# Side-chain swaps in a nanobody against a bacterial DNA-binding protein

The target is a bacterial DNA-binding protein.

Target sequence: MADDHAEIEKTFNEAVNMAPAELEKFLDTDDSKRVGWKGEDGDGKGESVGHASGRRIVEIKRTKKADRSDDDYKHMKKVVSYVHRHLAQGGPAKDVEHSDWRYSLMNWGHDPLK

Starting nanobody, numbered sequentially along the chain: QVQLQESGGGLVQAGGSLRLSCTTSGFTDRRSALSWFRQAPGEEREFVGAIFPSTGYTDYADSVKGRFTISRDNAKNTFYLQMNSLKTEDTAVYYCAKLTLRRIGGSWRLKTYWGQGTQVTVSS

The predicted pose of the binder on its target:
């Protein structure tokens, strides 16, 4: 429904605090490619679910609102859920800047240090 | 310093309702999350749900969606877990938590503040 899309967009824009170019640059790093779950819910070919999500987020951010598909909105909801869930569950007590927790969140478009 | 205190636990029949409260002290910033966790005997602590005070966004574990609601009273520094349609598998010690990201000595640290826990027992 149209009201559902507006809420999804609002929460997505709040959760994704990395600009498309910034996220795209991070996705090229070794840290981005190293982290994340690859076996059970990944594509099974060495790309993590999070890394694939990051590429999808860049595509969505560069798609005009009127052109976004139902599949785009489904992914946007998944992004919001992932970001908030992992922020709320916590990460390592030390060296958050270089942590797999931070890098995983960044693959989903959220840098907790911003 | 941040302190959290839970209240409202107890014994309740399956299908019943219970409301837990968590009173927080100390500073709340926009990087904080206020969360509920639970731990049943012999099991690992499990995420129940959270509220982000800066946006009002809430999220819930799949096992409790539609039955549990988190809310906050900003004036009283208290957040709540309303538990409806309780099941025996909801039996656990419930903990409130505040997660805060802090910069200390040039390094970023994630600090979690835990309450003492409150027992919820759901009888059939």

Every structure and outcome here is a computed prediction, not a measurement.

## 1. F52I+Y57N+W108M

This variant replaces the binder's Phe52 and Tyr57 in CDR2 and Trp108 in CDR3. The starting design has no reliable pose, so their contacts are unknown. Predicted affinity goes down. The variant cannot be placed either, leaving the loss unexplained, and the start is kept.

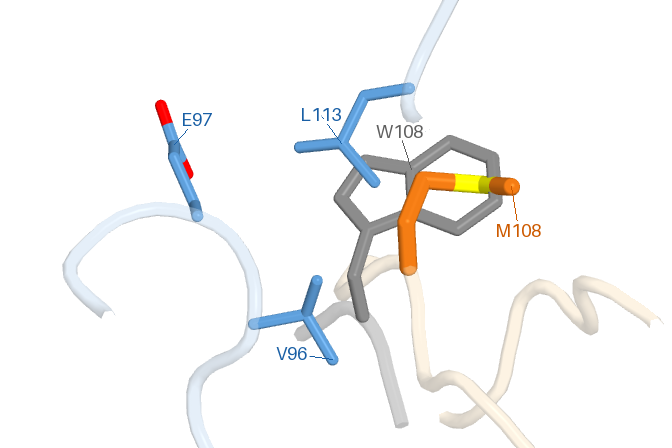
W108M, with the old side chain gray, the new one orange, and target Val96, Glu97 and Leu113 blue. These views use one predicted model apiece and draw its polar contacts as dashes; the discussion ignores those that don't recur across predictions.

## 2. T55S

The swap removes a methyl group from binder Thr55 in CDR2, whose partners are also unknown. Modelled engagement of the target stays about the same. There is still no dependable pose to interpret, and threonine stays.

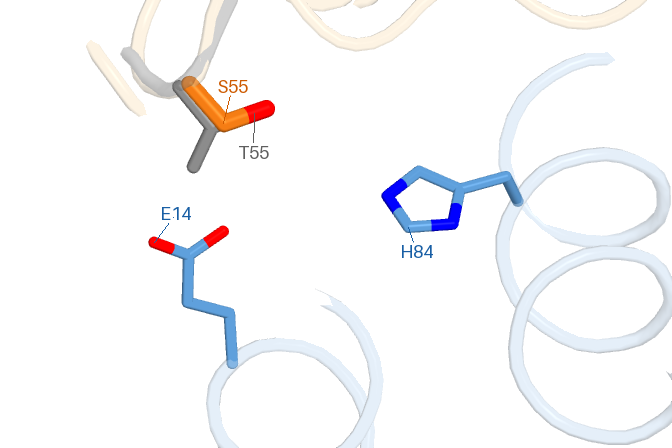
T55S with target Glu14 and His84.

## 3. R31E+F52L

Binder Arg31 in CDR1 reverses its charge, and Phe52 becomes aliphatic. Neither has known contacts. Here the pair raises predicted binding and gives the best design so far.

A credible pose emerges, with Leu52 against target His84 and Leu87 on a helix, while Glu31 finds no lasting partner. Neither swap can be credited alone.

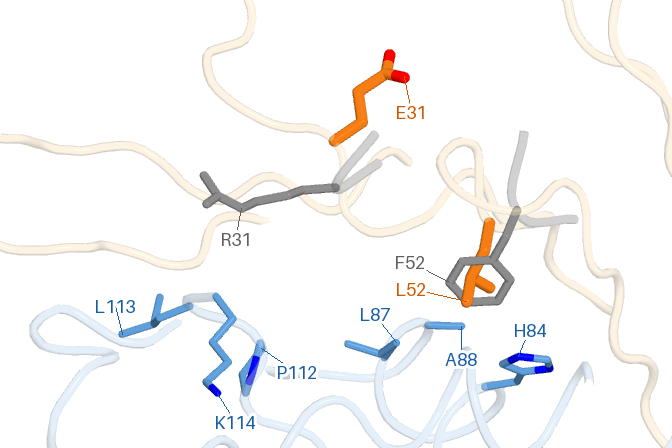
R31E+F52L with target His84, Leu87, Ala88 and Pro112 to Lys114.

## 4. L101I

Binder Leu101 in CDR3 rests on target loop residues Val96 and Leu113. With isoleucine, predicted affinity falls, and the pose becomes uncertain. Branching nearer the backbone may fit poorly in this version of the binder, so leucine is retained.

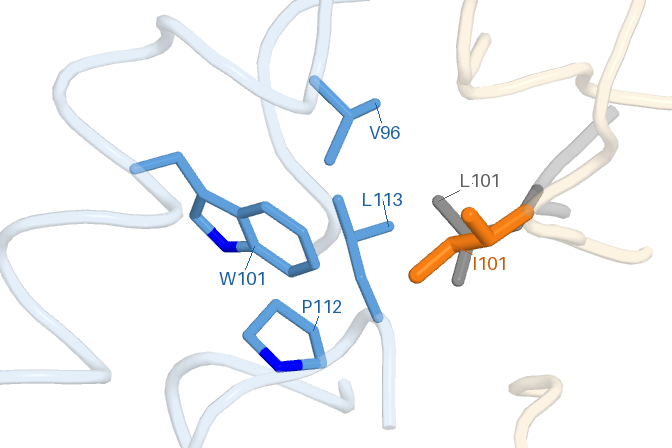
L101I with target Val96, Trp101, Pro112 and Leu113.

## 5. E31R+A33I+R109L

In the binder's CDR1, Glu31 has no stable partner and Ala33 touches target Ala88. In CDR3, Arg109 lies against target Lys94 and hydrogen-bonds to its backbone. Modelled engagement intensifies, and all three swaps are carried forward.

Arg31 hydrogen-bonds to the backbone of target Leu113, Ile33 meets target Ala88, and Leu109 stays against target Lys94 without the hydrogen bond. Binder Trp108 gains a backbone hydrogen bond with target Asp95 and contact with Glu97, while binder Leu110 reaches target Gly91. Binder Arg30 and Ser32 lose hydrogen bonds to the backbones of target Pro112 and Leu87, respectively, and binder Leu99 leaves target Gly90. CDR3 may now sit better along the target loop, though the swaps' contributions cannot be separated.

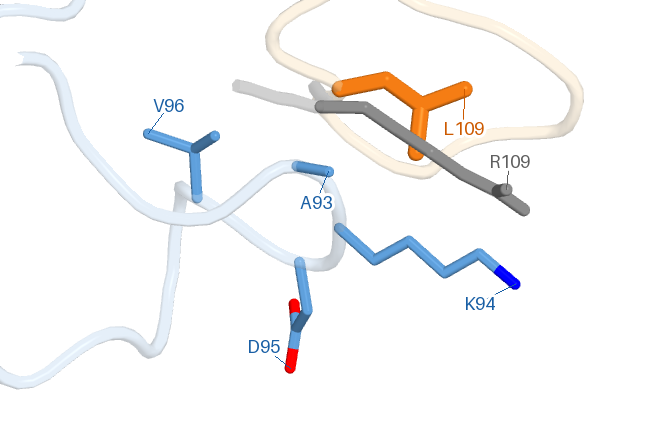
R109L with target Ala93, Lys94, Asp95 and Val96.

## 6. L101D

Aspartate replaces binder Leu101, which contacts target Val96 and Leu113. Here the swap sharply lowers predicted binding and is dropped. No reliable pose remains, probably because a carboxylate sheds water at great cost beside nonpolar side chains.

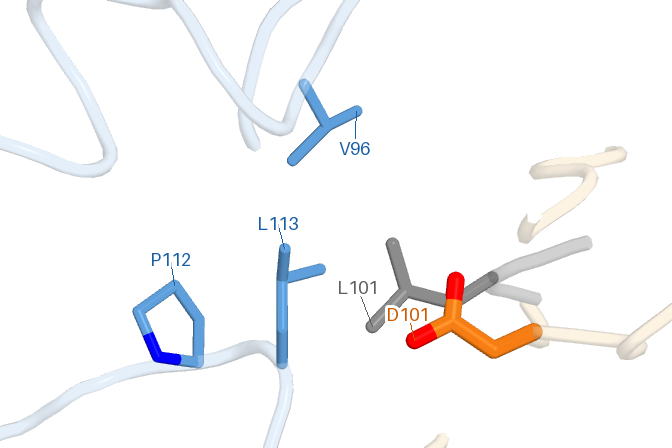
L101D laid onto the earlier design's pose, with target Val96, Pro112 and Leu113.

## 7. W108Y

Binder Trp108 forms backbone hydrogen bonds with target Asp95 and Val96 and lies against Val96, Glu97 and Leu113. With tyrosine, predicted affinity goes down. Only the Glu97 contact disappears, suggesting that the smaller ring covers too little of this surface. Tryptophan stays.

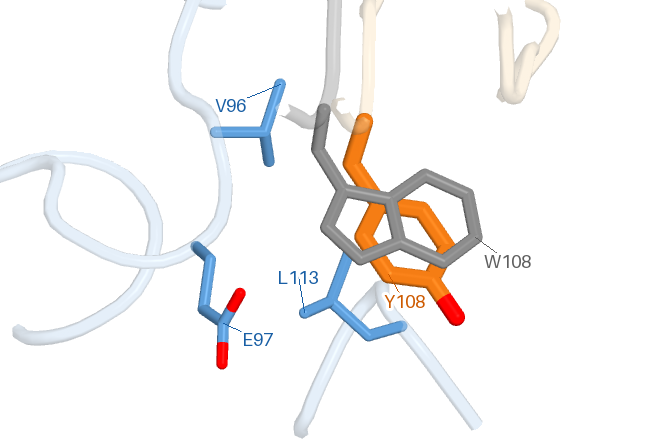
W108Y with target Val96, Glu97 and Leu113.

## 8. I33L

Binder Ile33, which sits against target Ala88, becomes leucine. Modelled engagement wanes steeply, and the binder can no longer be placed with confidence. Because the two residues are isomers, shape is a likelier cause than size. Isoleucine is kept.

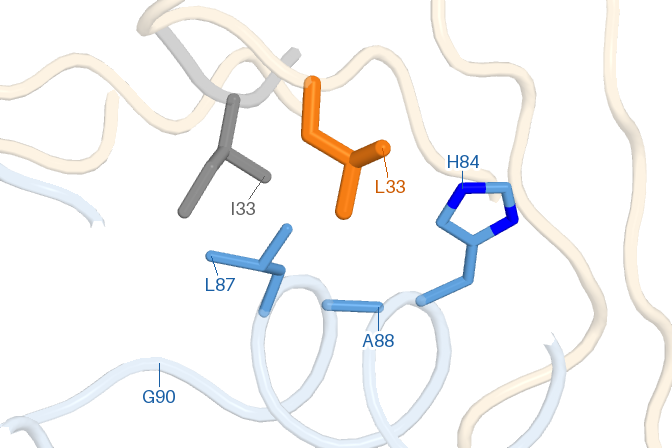
I33L with target His84, Leu87, Ala88 and Gly90.

## 9. L101I+L109W

Binder Leu101 touches target Val96 and Leu113, and binder Leu109 touches target Lys94. Here the two swaps keep predicted binding roughly steady, and the variant is set aside.

Ile101 meets target Trp101, Pro112 and Leu113, while Trp109 remains on target Lys94. Both swaps may be neutral, or their effects may cancel.

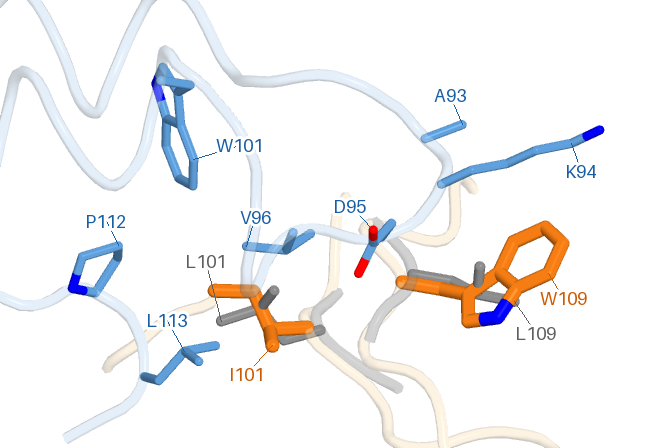
L101I+L109W with target Ala93 to Val96, Trp101, Pro112 and Leu113.

## 10. L52F

Binder Leu52 contacts target His84, Leu87 and Ala88. With the starting phenylalanine back, predicted affinity rises greatly, making this the best design so far.

Phe52 touches only target His84 and Leu87, and binder Trp108 loses target Glu97, so the contacts alone do not explain the gain. A flat ring may fit the histidine better. Any such advantage seems to depend on the surrounding sequence, since F52L was part of an improvement in variant 3.

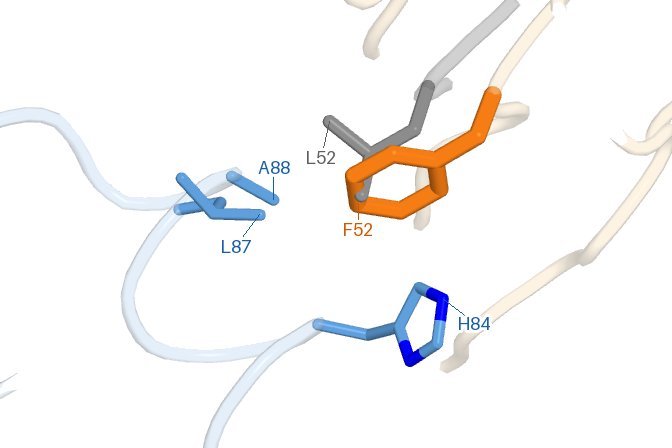
L52F with target His84, Leu87 and Ala88.

## 11. L101I

Binder Leu101, still against target Val96 and Leu113, becomes isoleucine in the design carrying Phe52. Modelled engagement strengthens, and the swap is carried forward.

Ile101 rests on target Trp101, and binder Trp108 regains target Glu97. The same swap did harm in variant 4, so its value probably depends on how the other residues seat the binder.

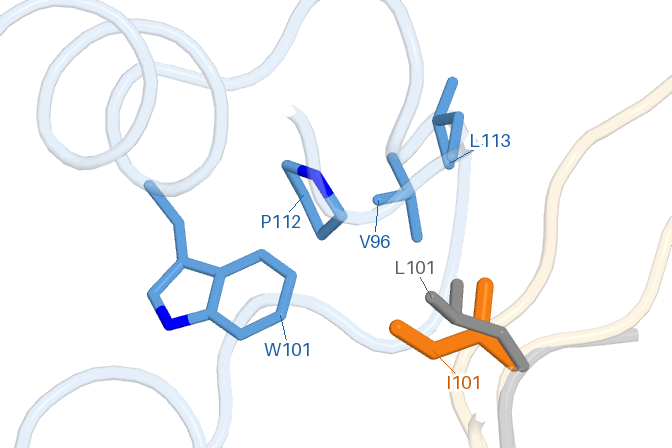
L101I with target Val96, Trp101, Pro112 and Leu113.

## 12. R30Q+D59K+W108F

Binder Arg30 in CDR1 grazes target Lys114, and Asp59 in CDR2 forms a salt bridge with target Arg85. Binder Trp108 pairs with the backbone of target Asp95 and Val96 and touches Glu97 and Leu113. Here the swaps greatly lower predicted binding and are discarded.

No trustworthy pose results. Lys59 may repel target Arg85, and Phe108 may cover too little surface, but neither effect is isolated.

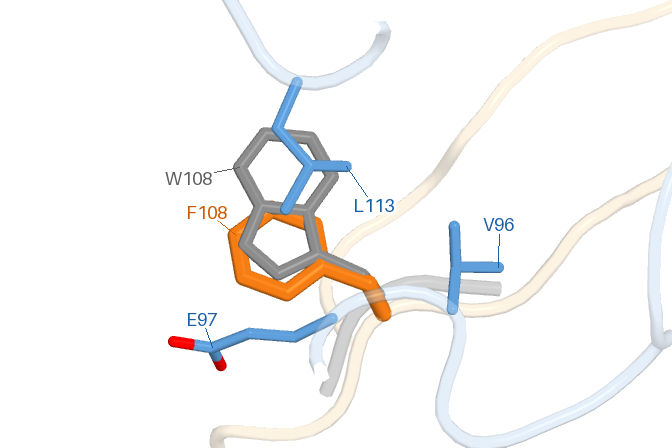
W108F with target Val96, Glu97 and Leu113.

## 13. R30E+F52S+Y57Q

Binder Arg30 brushes target Lys114, Phe52 lies on target His84 and Leu87, and Tyr57 contacts target Thr11, Val80 and His84. With all three replaced, predicted affinity drops steeply, and the variant is not kept.

The pose is unresolved. Polar side chains plausibly cannot replace the rings around target His84, although the charge reversal may also contribute.

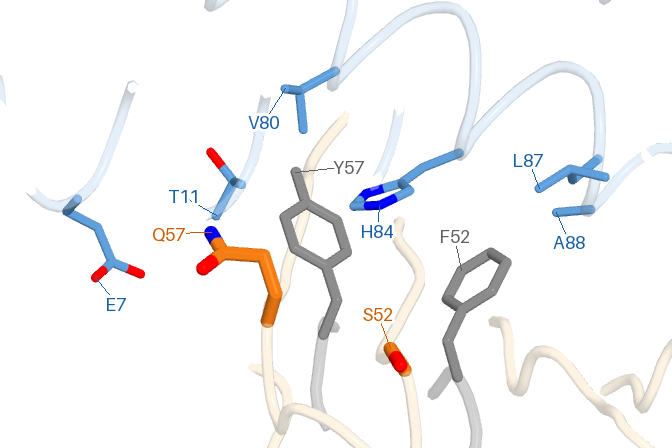
F52S+Y57Q with target Glu7, Thr11, Val80, His84, Leu87 and Ala88.

## 14. R31K+F52L+Y57N

Binder Arg31 hydrogen-bonds to the backbone of target Leu113, while binder Phe52 and Tyr57 share target His84. Modelled engagement by this variant weakens greatly, and the best design so far stands.

Lys31 bonds to the backbones of target Pro112, Leu113 and Lys114, Leu52 touches only target His84, and Asn57 hydrogen-bonds to target Glu14. Binder Asp59 and Ile101 reach target His84 and Pro112, respectively, but binder Trp108 loses its backbone pairing with target Asp95 and Val96. The new polar contacts apparently cannot repay the loss of that pairing and the aromatic packing.

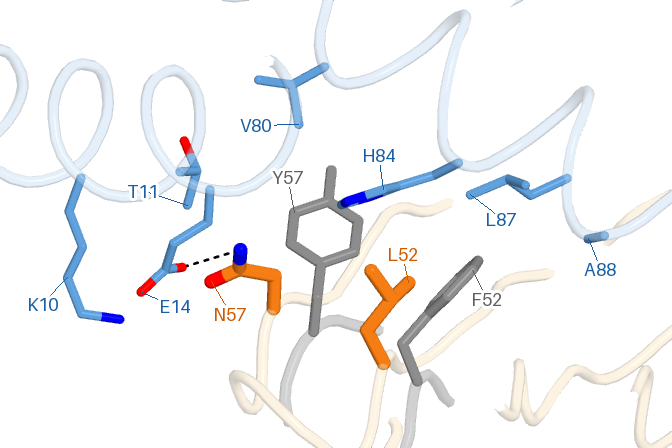
F52L+Y57N with target Thr11, Glu14, Val80, His84 and Leu87.

## 15. F52T+L99S

Binder Phe52 covers target His84 and Leu87, while Leu99 in CDR3 only skims target Leu87, Ala88 and Gly90. Here the pair sharply lowers predicted binding and is dropped. Without a dependable pose the cause is uncertain, but small hydroxyl-bearing residues probably offer too little nonpolar surface near target Leu87.

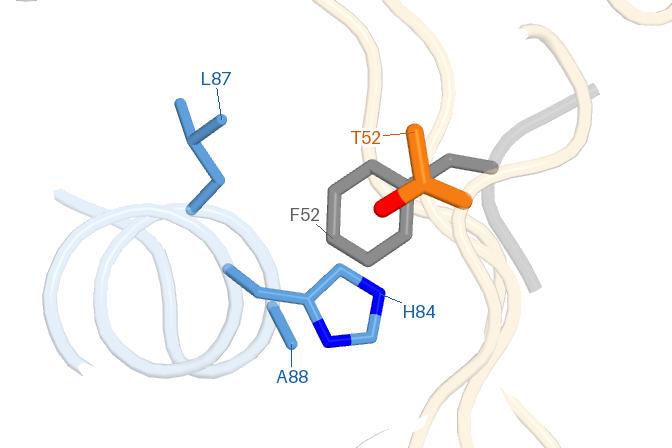
F52T with target His84, Leu87 and Ala88.

## 16. F52L+L99Q

Binder Phe52, on target His84 and Leu87, becomes leucine, and the lightly engaged binder Leu99 becomes glutamine. Predicted affinity falls a long way, and neither swap is kept.

Leu52 contacts target His84, Leu87 and Ala88, while Gln99 has no consistent partner. Binder Ile101 gains target Pro112, and binder Thr55 loses target Glu14. Variant 10 suggests that losing the ring could explain much of the fall, leaving the role of position 99 unclear.

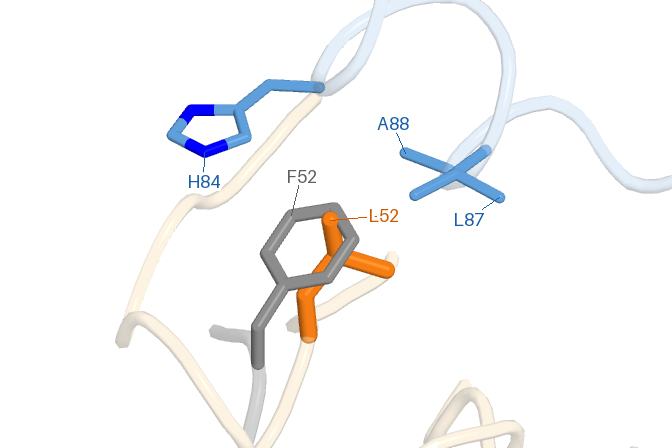
F52L with target His84, Leu87 and Ala88.

## What the target wants from a binder

The best design overall is variant 11, which differs from the start by A33I+L101I+R109L. Its predicted binding is far better, and its interface is modelled with confidence.

Final sequence: QVQLQESGGGLVQAGGSLRLSCTTSGFTDRRSILSWFRQAPGEEREFVGAIFPSTGYTDYADSVKGRFTISRDNAKNTFYLQMNSLKTEDTAVYYCAKLTIRRIGGSWLLKTYWGQGTQVTVSS

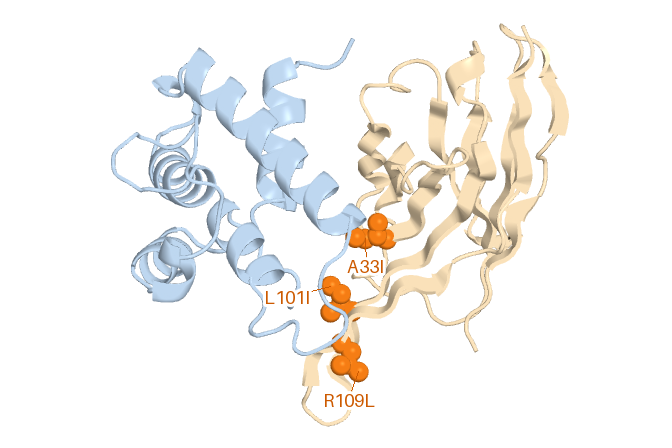
The final complex, with the target pale blue, the binder pale orange, and side chains that differ from the start as orange spheres.

Against the target's helices, the predictions favor aromatic Phe52 and Tyr57 around target His84, and β-branched Ile33 on target Leu87 and Ala88. Binder Asp59 supplies a negative charge for target Arg85, which framework Phe47 and the backbone of Tyr60 also contact. The evidence is firmest for positions 33 and 52, since 57 and 59 change only alongside other swaps.

Along the target's loops, they favor a large Trp108 against target Glu97 and Leu113, with backbone pairing from Trp108 to target Asp95 and Val96 and from binder Leu110 to target Ala93. Binder Arg31 and Leu109 meet target Leu113 and Lys94, respectively. Binder position 101 does best as a nonpolar residue, with isoleucine preferred only in the final surroundings.

The predictions disfavor aspartate at binder position 101, leucine at 33 and a smaller ring at 108, along with combinations that reverse the charge at 59 or trade the CDR2 rings for polar side chains.